The target is the large ribosomal subunit protein uL4 from Bacillota.

Target sequence: MSSKVKSSEIIVLDQLQMAAPKTKEFAAILNNLKVDRKALVVTAAYEENVALSARNIPGVKFVVAEGINVLDVMVYDKLIITKDAVQKVEEVFA

Starting nanobody, numbered sequentially along the chain: QVQLQESGGGLVQAGGSLRLSCAKSGRTFDYLATGWFRQAPGKEREFVAAIFLSSGRTNYADSVKGRFTILRDKGMNTAYLQMNSLEPEDTAVYYCAAGLGVRPLEGLYKFWGQGTQVTVSS

Co-folded model of the target and the binder:
């Protein structure tokens, strides 16, 4: 199929917590959210288990809200952000 | 496909008012902020105003402060721009934009409308 459609989406989660770093489990979470493009995962504070789980998934980048930047916003098609991180992202981009 | 469509532009005499609206198709979670940029003939596109849709926090260019008001349309998950005390220098194509912030940085705005002409005659 020849048509290419650019897709952008913001997915707000109430929480994103992992008891241990598990890349396969995190990939399944992203699949259940129907994330099929490059995704930026944003939390309010550093979440080591999420960061370690995400680092080996191609096309996925983890950032803390205070470290989000315009380049990442431009590069990544999907934004997966926790509810408590939204306010912090607003402060960064106010 | 997500689209932004501006409306409300037109011709108005100096001192008059216009209200620009921005309609959005698509999911309500596509962006955090809506704003307006404008481009006058022979000039670079410049920031006008933007608003966070959740918090209502705003940013305005100095040239429009006190004359323009950006307001959320929670029912349409977008914003409109009330423009009062219009002057000939406000003549431009006005673009609705949506993205992740209210700073005057075009890179934060991932979706753009096609523009609507505002002409202010003296």
């Amino acid at each position: 199929m020849s048509s290419k459609v650019k897709s952008s989406e913001i997915i707000v989660l109430d929480q994103l917590q992992m008891a241990a770093p598990k890349t396969k489990e995190f990939a399944a979470i992203l699949n259940n959210l129907k994330v099929d493009r490059k995704a930026l995962v944003v939390t309010a504070a550093y979440e080591e288990n999420v960061a370690l789980s995400a680092r080996n998934i191609p096309g996925v980048k983890f950032v803390v809200a205070e470290g989000i930047n315009v380049l990442d916003v431009m590069v990544y098609d999907k934004l997966i952000i926790t509810k408590d991180a939204v306010q912090k992202v607003e402060e960064v981009f106010a | 496909q997500v689209q932004l469509q501006e409306s409300g532009g037109g011709l108005v005499q100096a001192g008059g008012s216009l209200r620009l609206s921005c309609a959005k198709s698509g999911r309500t979670f596509d962006y955090l902020a809506t704003g307006w940029f404008r481009q006058a003939p022979g000039k670079e596109r410049e920031f006008v105003a933007a608003i966070f849709l959740s918090s209502g926090r705003t940013n305005y260019a100095d040239s429009v402060k006190g004359r323009f008001t950006i307001l959320r349309d929670k029912g349409m998950n977008t914003a409109y721009l009330q423009m009062n005390s219009l002057e000939p220098e406000d003549t431009a194509v006005y673009y609705c934009a949506a993205g992740l912030g209210v700073r005057p940085l075009e890179g934060l705005y991932k979706f753009w409308g096609q523009g609507t002409q505002v002409t202010v005659s003296s």

Every structure and every change in binding described here is a computed prediction, not a measurement.

## Design 1

Is the G101->Y/R103->G/L108->N/K110->R variant predicted to bind worse than its parent, the starting nanobody?

Result: Yes, far worse. In the parent's CDR3, R103 hydrogen-bonds to the target backbone from V92 to A94, and L108 rests against target V70 and F93. The variant has no reliable pose, but removing the arginine side chain and putting polar asparagine on a hydrophobic patch are plausible costs.

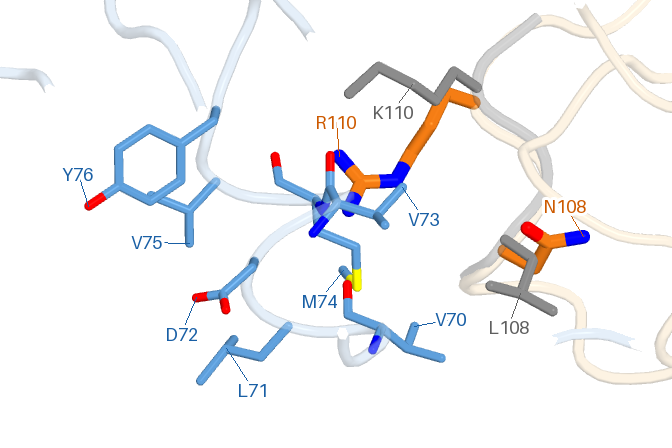
K110->R and L108->N, laid onto the parent's pose, are shown with old side chains in gray, new ones in orange and target V70 to Y76 in blue. Dashes in these pictures mark polar contacts in a single prediction; the text counts only contacts that most of the models share.

## Design 2

What effect does D30->N/G107->D have on affinity?

Result: Predicted affinity decreases. In the parent, D30 only grazes target I10, and G107 lies at the edge of target V70, V73 and M74. The variant cannot be placed with confidence, though a charged aspartate may sit poorly beside those nonpolar side chains.

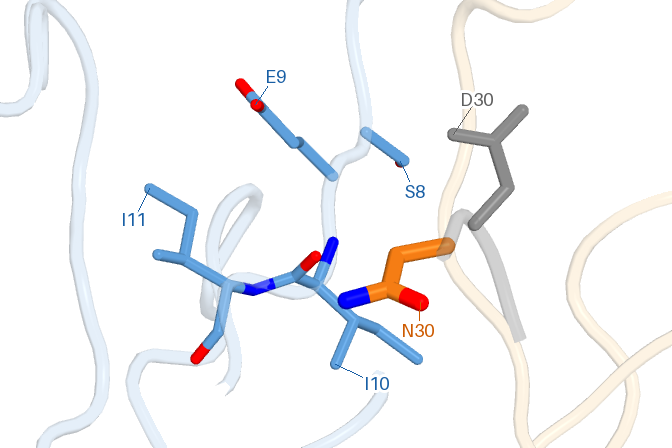
D30->N is laid onto the parent's pose beside target S8 to I11.

## Design 3

Does the F52->H/L100->I variant bind less or more avidly than the parent?

Result: Less avidly, by prediction. Binder F52 lies against target E90, F93 and A94, while binder L100 nestles among target I10, V73, L79 and F93. Histidine is more polar and isoleucine branches closer to the backbone, so either could disturb the fit, but the new contacts are uncertain.

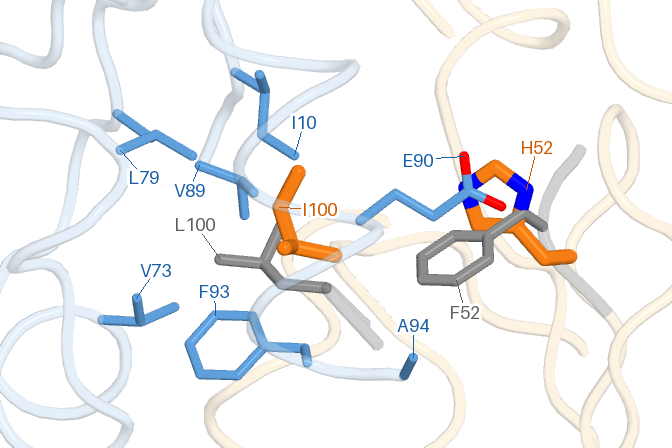
L100->I and F52->H appear with target I10, V73, L79, E90 and F93.

## Design 4

Is the S54->T/V102->A variant worse at binding than the parent?

Result: Yes, it is predicted to be worse. In the parent, S54 brushes target E90, and V102 pairs its backbone with that of target F93 while touching A94. No dependable pose emerges to show which substitution is responsible.

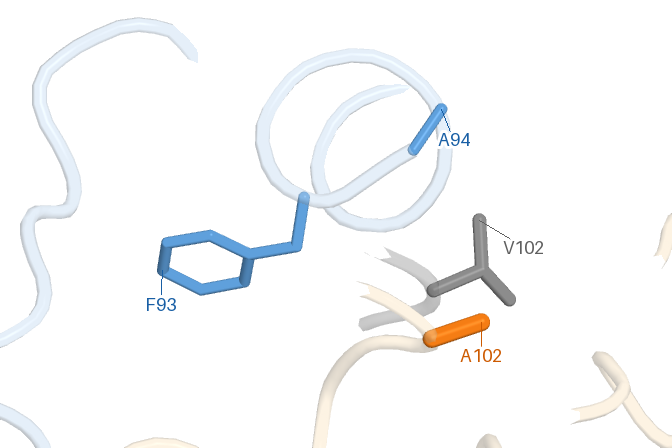
V102->A is shown beside target F93 and A94.

## Design 5

How does L53->A/S55->T/V102->A/K110->R affect affinity?

Result: Predicted affinity increases, and this design becomes the parent. Like the lysine before it, binder R110 touches target S8 and bonds to the backbone of V73 and Y76. It also reaches target I10 and the D77 backbone, plausibly because its broad guanidinium group can span more carbonyls.

The pose shifts. The backbones of binder A53 and S54 now bond to target E90, and binder Y31 meets target V12 and K83, although binder positions 55 and 102 lose their hydrogen bonds. No single substitution can be credited.

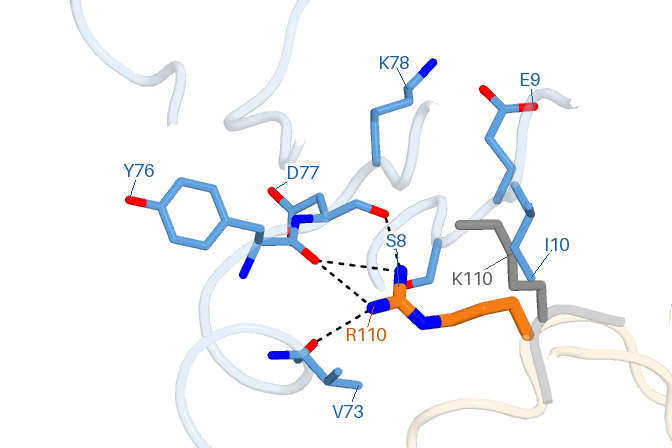
K110->R is shown near target S8, I10, V73, Y76 and D77, with the old binder laid onto the new pose.

## Design 6

Would the L32->F/F52->V/L100->V/F111->L variant bind less or more avidly than the parent?

Result: Far less avidly, as modelled. The parent's L32, L100 and F111 all gather around target I10, with L100 also reaching target L79, I81 and V86, while its F52 covers target E90 and A94. The variant has no clear pose. Every replacement remains hydrophobic, which suggests that size and shape matter too.

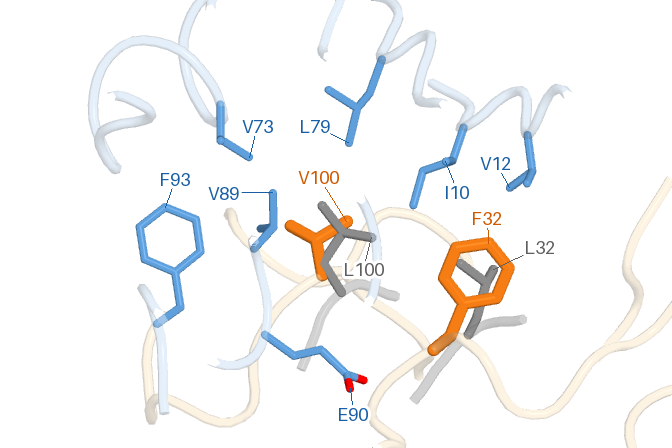
L100->V and L32->F appear with target I10, V12, L79 and F93.

## Design 7

Is F52->K/G101->M/A102->N worse for binding than the parent's sequence?

Result: Yes, predicted binding is much worse. The parent's F52, G101 and A102 face the end of the target chain, around E90, F93 and A94. With no trustworthy pose for the variant, crowding by methionine and added polarity near target F93 are only possible explanations.

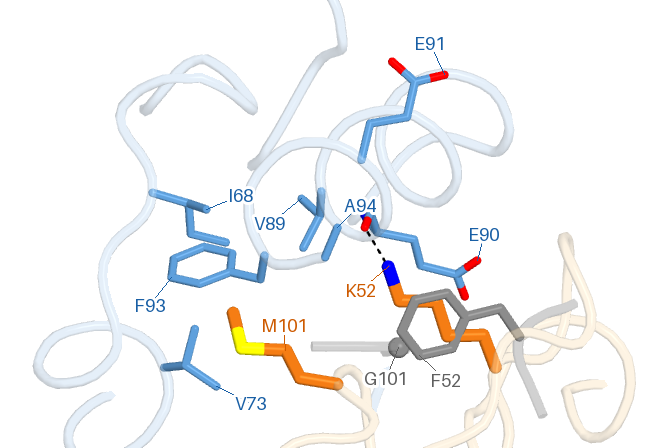
F52->K and G101->M appear with target V89, E90, F93 and A94.

## Design 8

What does F52->G/A53->S do to affinity?

Result: There is no discernible effect on predicted affinity, and the parent stays. Binder position 52 gives up its packing against target E90 and A94, while S53 keeps the backbone bond to that glutamate. Binder T55 gains a hydrogen bond to target E90, so the ring may be dispensable, or its loss may be offset.

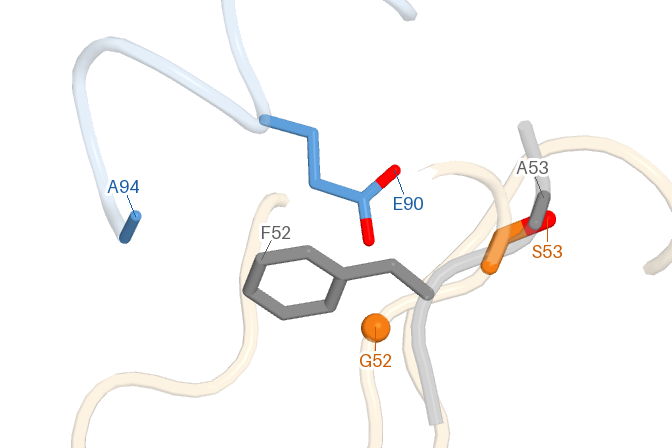
F52->G and A53->S are shown beside target E90 and A94.

## Design 9

Does the A53->L/R110->K variant bind less or more avidly than the parent?

Result: It is expected to bind far less avidly. Restoring these starting residues leaves no reliable pose. In the parent, A53 bonds to target E90 and R110 reaches target I10 and D77, contacts that the original leucine and lysine lack. At least one of the two therefore seems important to this parent.

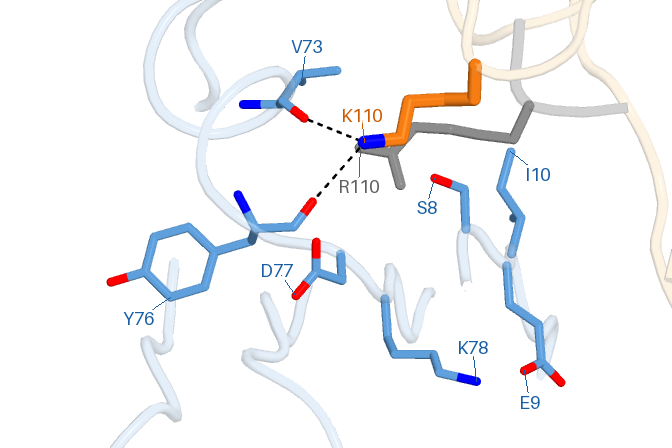
R110->K appears with target S8, I10, V73, Y76 and D77.

## Design 10

Is the T28->I/F52->G/E106->R variant worse at binding than the parent?

Result: No, it is predicted to be better, and it becomes the parent. Where binder T28 only skims target I10 and V12, I28 packs against them, a sensible match for a hydrophobic strand. Binder G52 behaves as in design 8, and position 106 makes no lasting contact before or after. Isoleucine is the most visible explanation, but it is not tested alone.

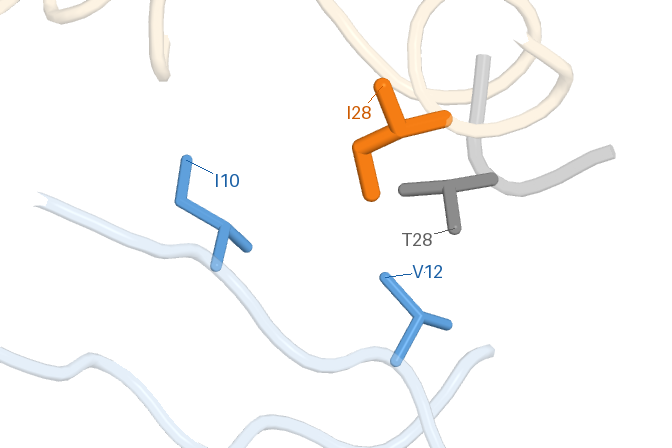
T28->I is shown beside target I10 and V12.

## Design 11

What is the effect of G101->K/A102->V/R110->N on affinity?

Result: Computed affinity falls sharply. The parent's small G101 and A102 sit by target F93, with A102 making a backbone bond. The variant's placement is uncertain, but larger residues may crowd this spot, and asparagine is probably too short to replace the bonds from binder R110 to target V73, Y76 and D77.

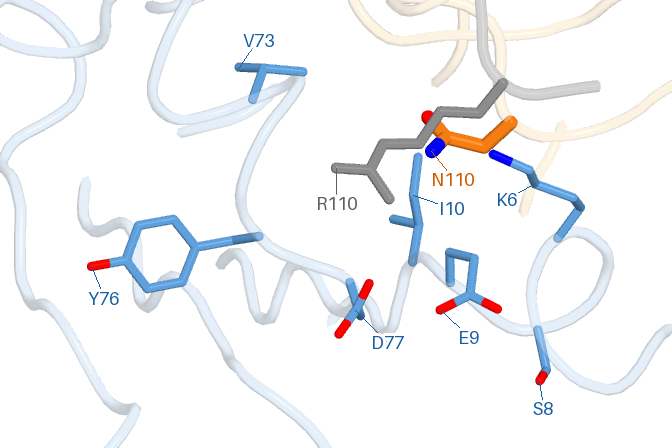
R110->N appears with target S8, I10, V73, Y76 and D77.

## Design 12

Would the G52->R/R103->G/R110->Y variant bind less or more avidly than the parent?

Result: Far less avidly, by prediction. Binder G103 loses the arginine's hold on target V92 and F93. Binder Y110 lies against target S8, E9, I10 and L79 but does not bond to the backbone of V73, Y76 or D77. New contacts from binder R52 to target E90 and A94 apparently cannot make up for these losses.

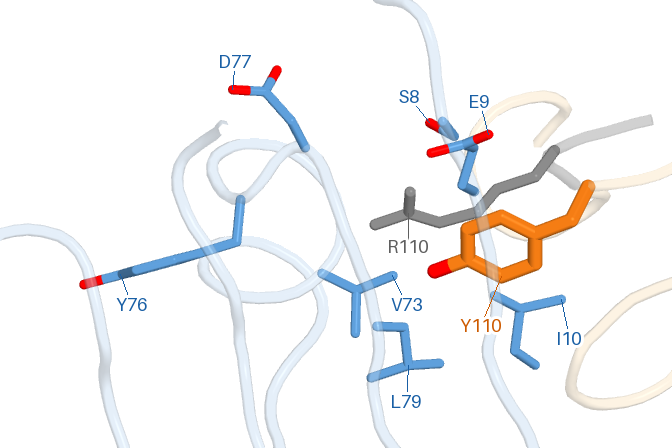
R110->Y appears with target S8, E9, I10, Y76 and L79.

## Design 13

Is the G52->W/R57->Y/R103->M/G107->V variant a worse binder than the parent?

Result: Yes, it is modelled as much worse. No convincing pose is found. Methionine cannot reproduce the side-chain bond from binder R103 to the target V92 backbone, and replacing the glycines adds bulk near target E90, V73 and M74. Either change could contribute.

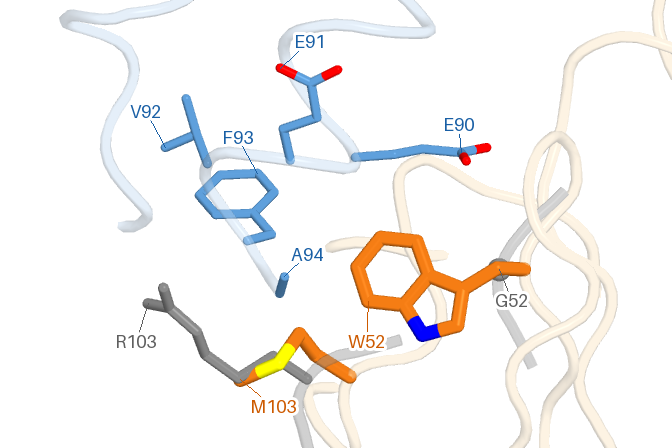
R103->M and G52->W are shown with target E90 to A94.

## Design 14

How does T55->S/P104->G affect affinity?

Result: Predicted affinity increases, and both substitutions are carried forward. Binder S55 keeps the threonine's backbone and side-chain bonds to target E90 while shedding its packing there. Binder position 104 has no persistent contact in either form. The contacts do not explain the gain, although glycine might let CDR3 settle more comfortably.

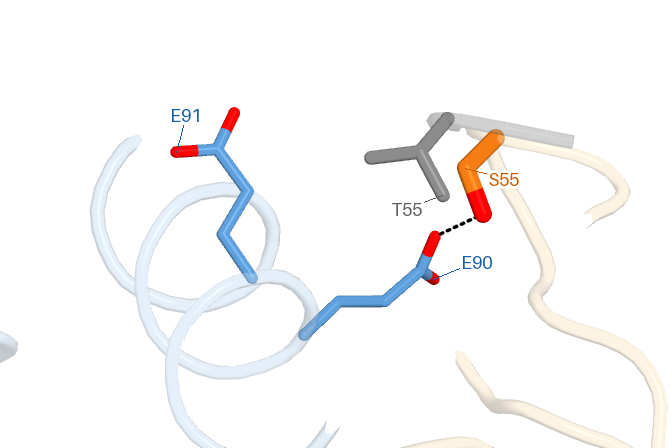
T55->S is shown beside target E90 and E91.

## Design 15

Does the L32->Y/S55->N variant bind less or more avidly than the parent?

Result: Far less avidly, as computed. Binder Y32 touches target I10 just as leucine does, but binder N55 merely rests against target E90, without the serine's hydrogen bonds. A short hydroxyl side chain may suit this carboxylate better, though a cost from the bulkier tyrosine cannot be excluded.

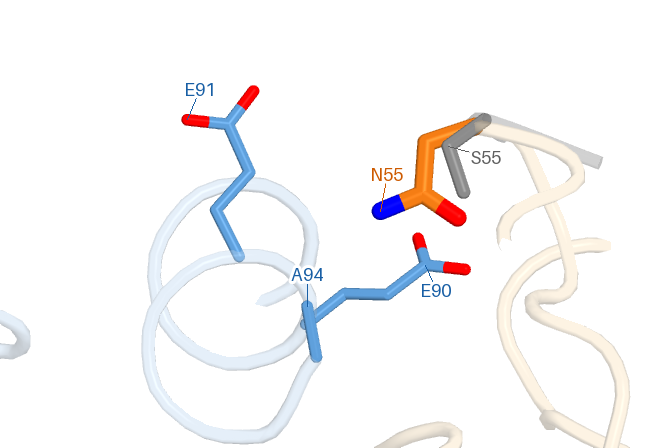
S55->N appears with target E90, E91 and A94.

## Design 16

Is the A33->S/L108->I variant worse at binding than the parent?

Result: No, it is predicted to be better, and it becomes the parent. Binder S33 comes just within reach of target E90, and binder I108 covers target V70 and F93 as leucine does. Binder Y31 loses contact with target V86, and binder S54 loses its side-chain bond to target E90. These changes offer no clear reason for the improvement.

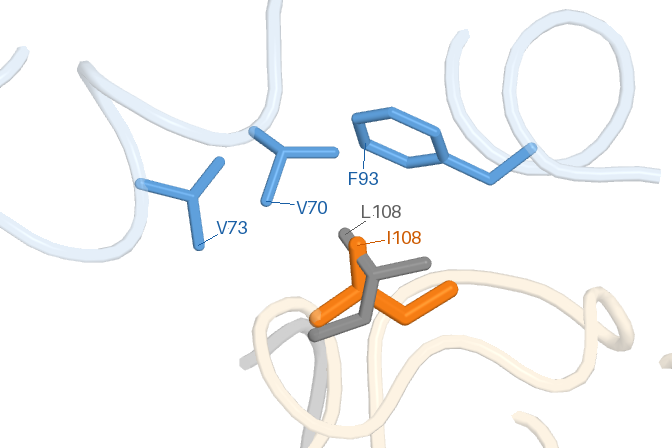
L108->I is shown with target V70, V73 and F93.

## Design 17

What effect does I28->S/S54->E/S55->T have on affinity?

Result: Predicted affinity drops steeply. Binder S28 trades hydrophobic contact with target I10 and V12 for a bond to the I10 backbone. Binder E54 lies against target Q87 and E90, bringing like charges together, and binder L100 loses target V73 and F93. Together these may outweigh a new salt bridge from binder R27 to target E9.

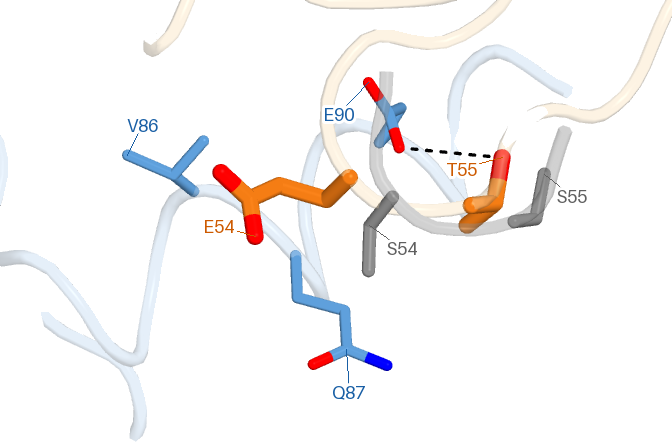
S54->E and S55->T appear with target V86, Q87 and E90.

## Design 18

Would the G52->S/S54->T/I108->L/R110->K variant bind less or more avidly than the parent?

Result: It is expected to bind far less avidly. Binder K110 bonds to the backbone of target V73 but no longer to Y76 or D77. Target E90 gains bonds from binder S33, S52 and G101 while losing those from positions 54 and 55, and binder R103 loses its backbone pairing with target F93. The lysine is a likely contributor, as in design 9, but is not isolated.

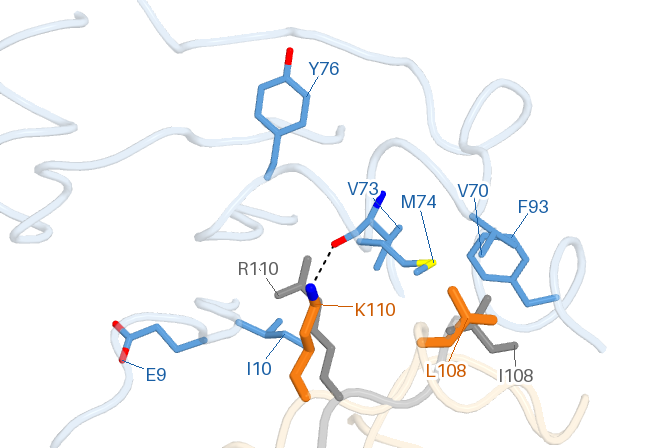
R110->K and I108->L appear with target I10, V70, V73, Y76 and F93.

## What the target wants

Design 16 is the best overall and is predicted to bind far better than the start, with a confidently modelled interface. It carries T28->I/A33->S/F52->G/L53->A/V102->A/P104->G/E106->R/L108->I/K110->R.

Final sequence: QVQLQESGGGLVQAGGSLRLSCAKSGRIFDYLSTGWFRQAPGKEREFVAAIGASSGRTNYADSVKGRFTILRDKGMNTAYLQMNSLEPEDTAVYYCAAGLGARGLRGIYRFWGQGTQVTVSS

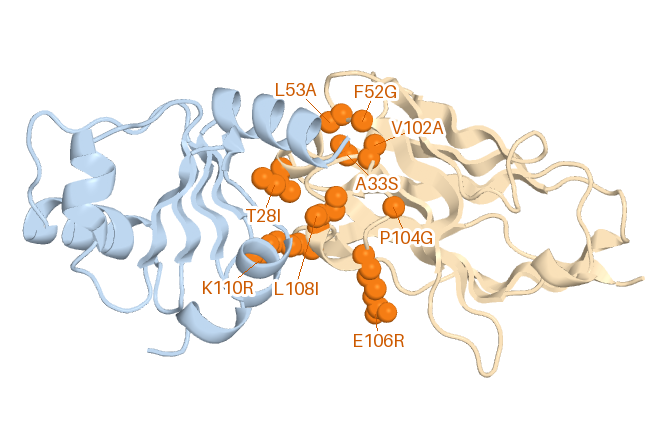
The final complex is shown with the target in pale blue, the binder in pale orange and side chains that differ from the start as orange spheres.

The predictions favor closely fitted hydrophobic side chains on the target's nonpolar surface. Binder I28, L32 and F111 surround target I10, and binder Y31 covers target V12 and K83. Binder L100 and I108 share the patch formed by target V70, V73, L79, V89 and F93.

They also favor hydrogen bonds around that surface. Arginine at binder position 110 engages the backbone of target V73, Y76 and D77, while binder A102 and R103 hold the target backbone around V92 and F93. In the binder's CDR2, small residues at 52 to 55 suit target E90, which takes bonds from the loop's backbone and its S55 hydroxyl.

The predictions disfavor replacing binder R103 or R110, enlarging G101 or G107, reshaping L32 or L100, and placing glutamate at 54 or asparagine at 55. Each of these substitutions comes with others, so the warnings are inferences from combinations.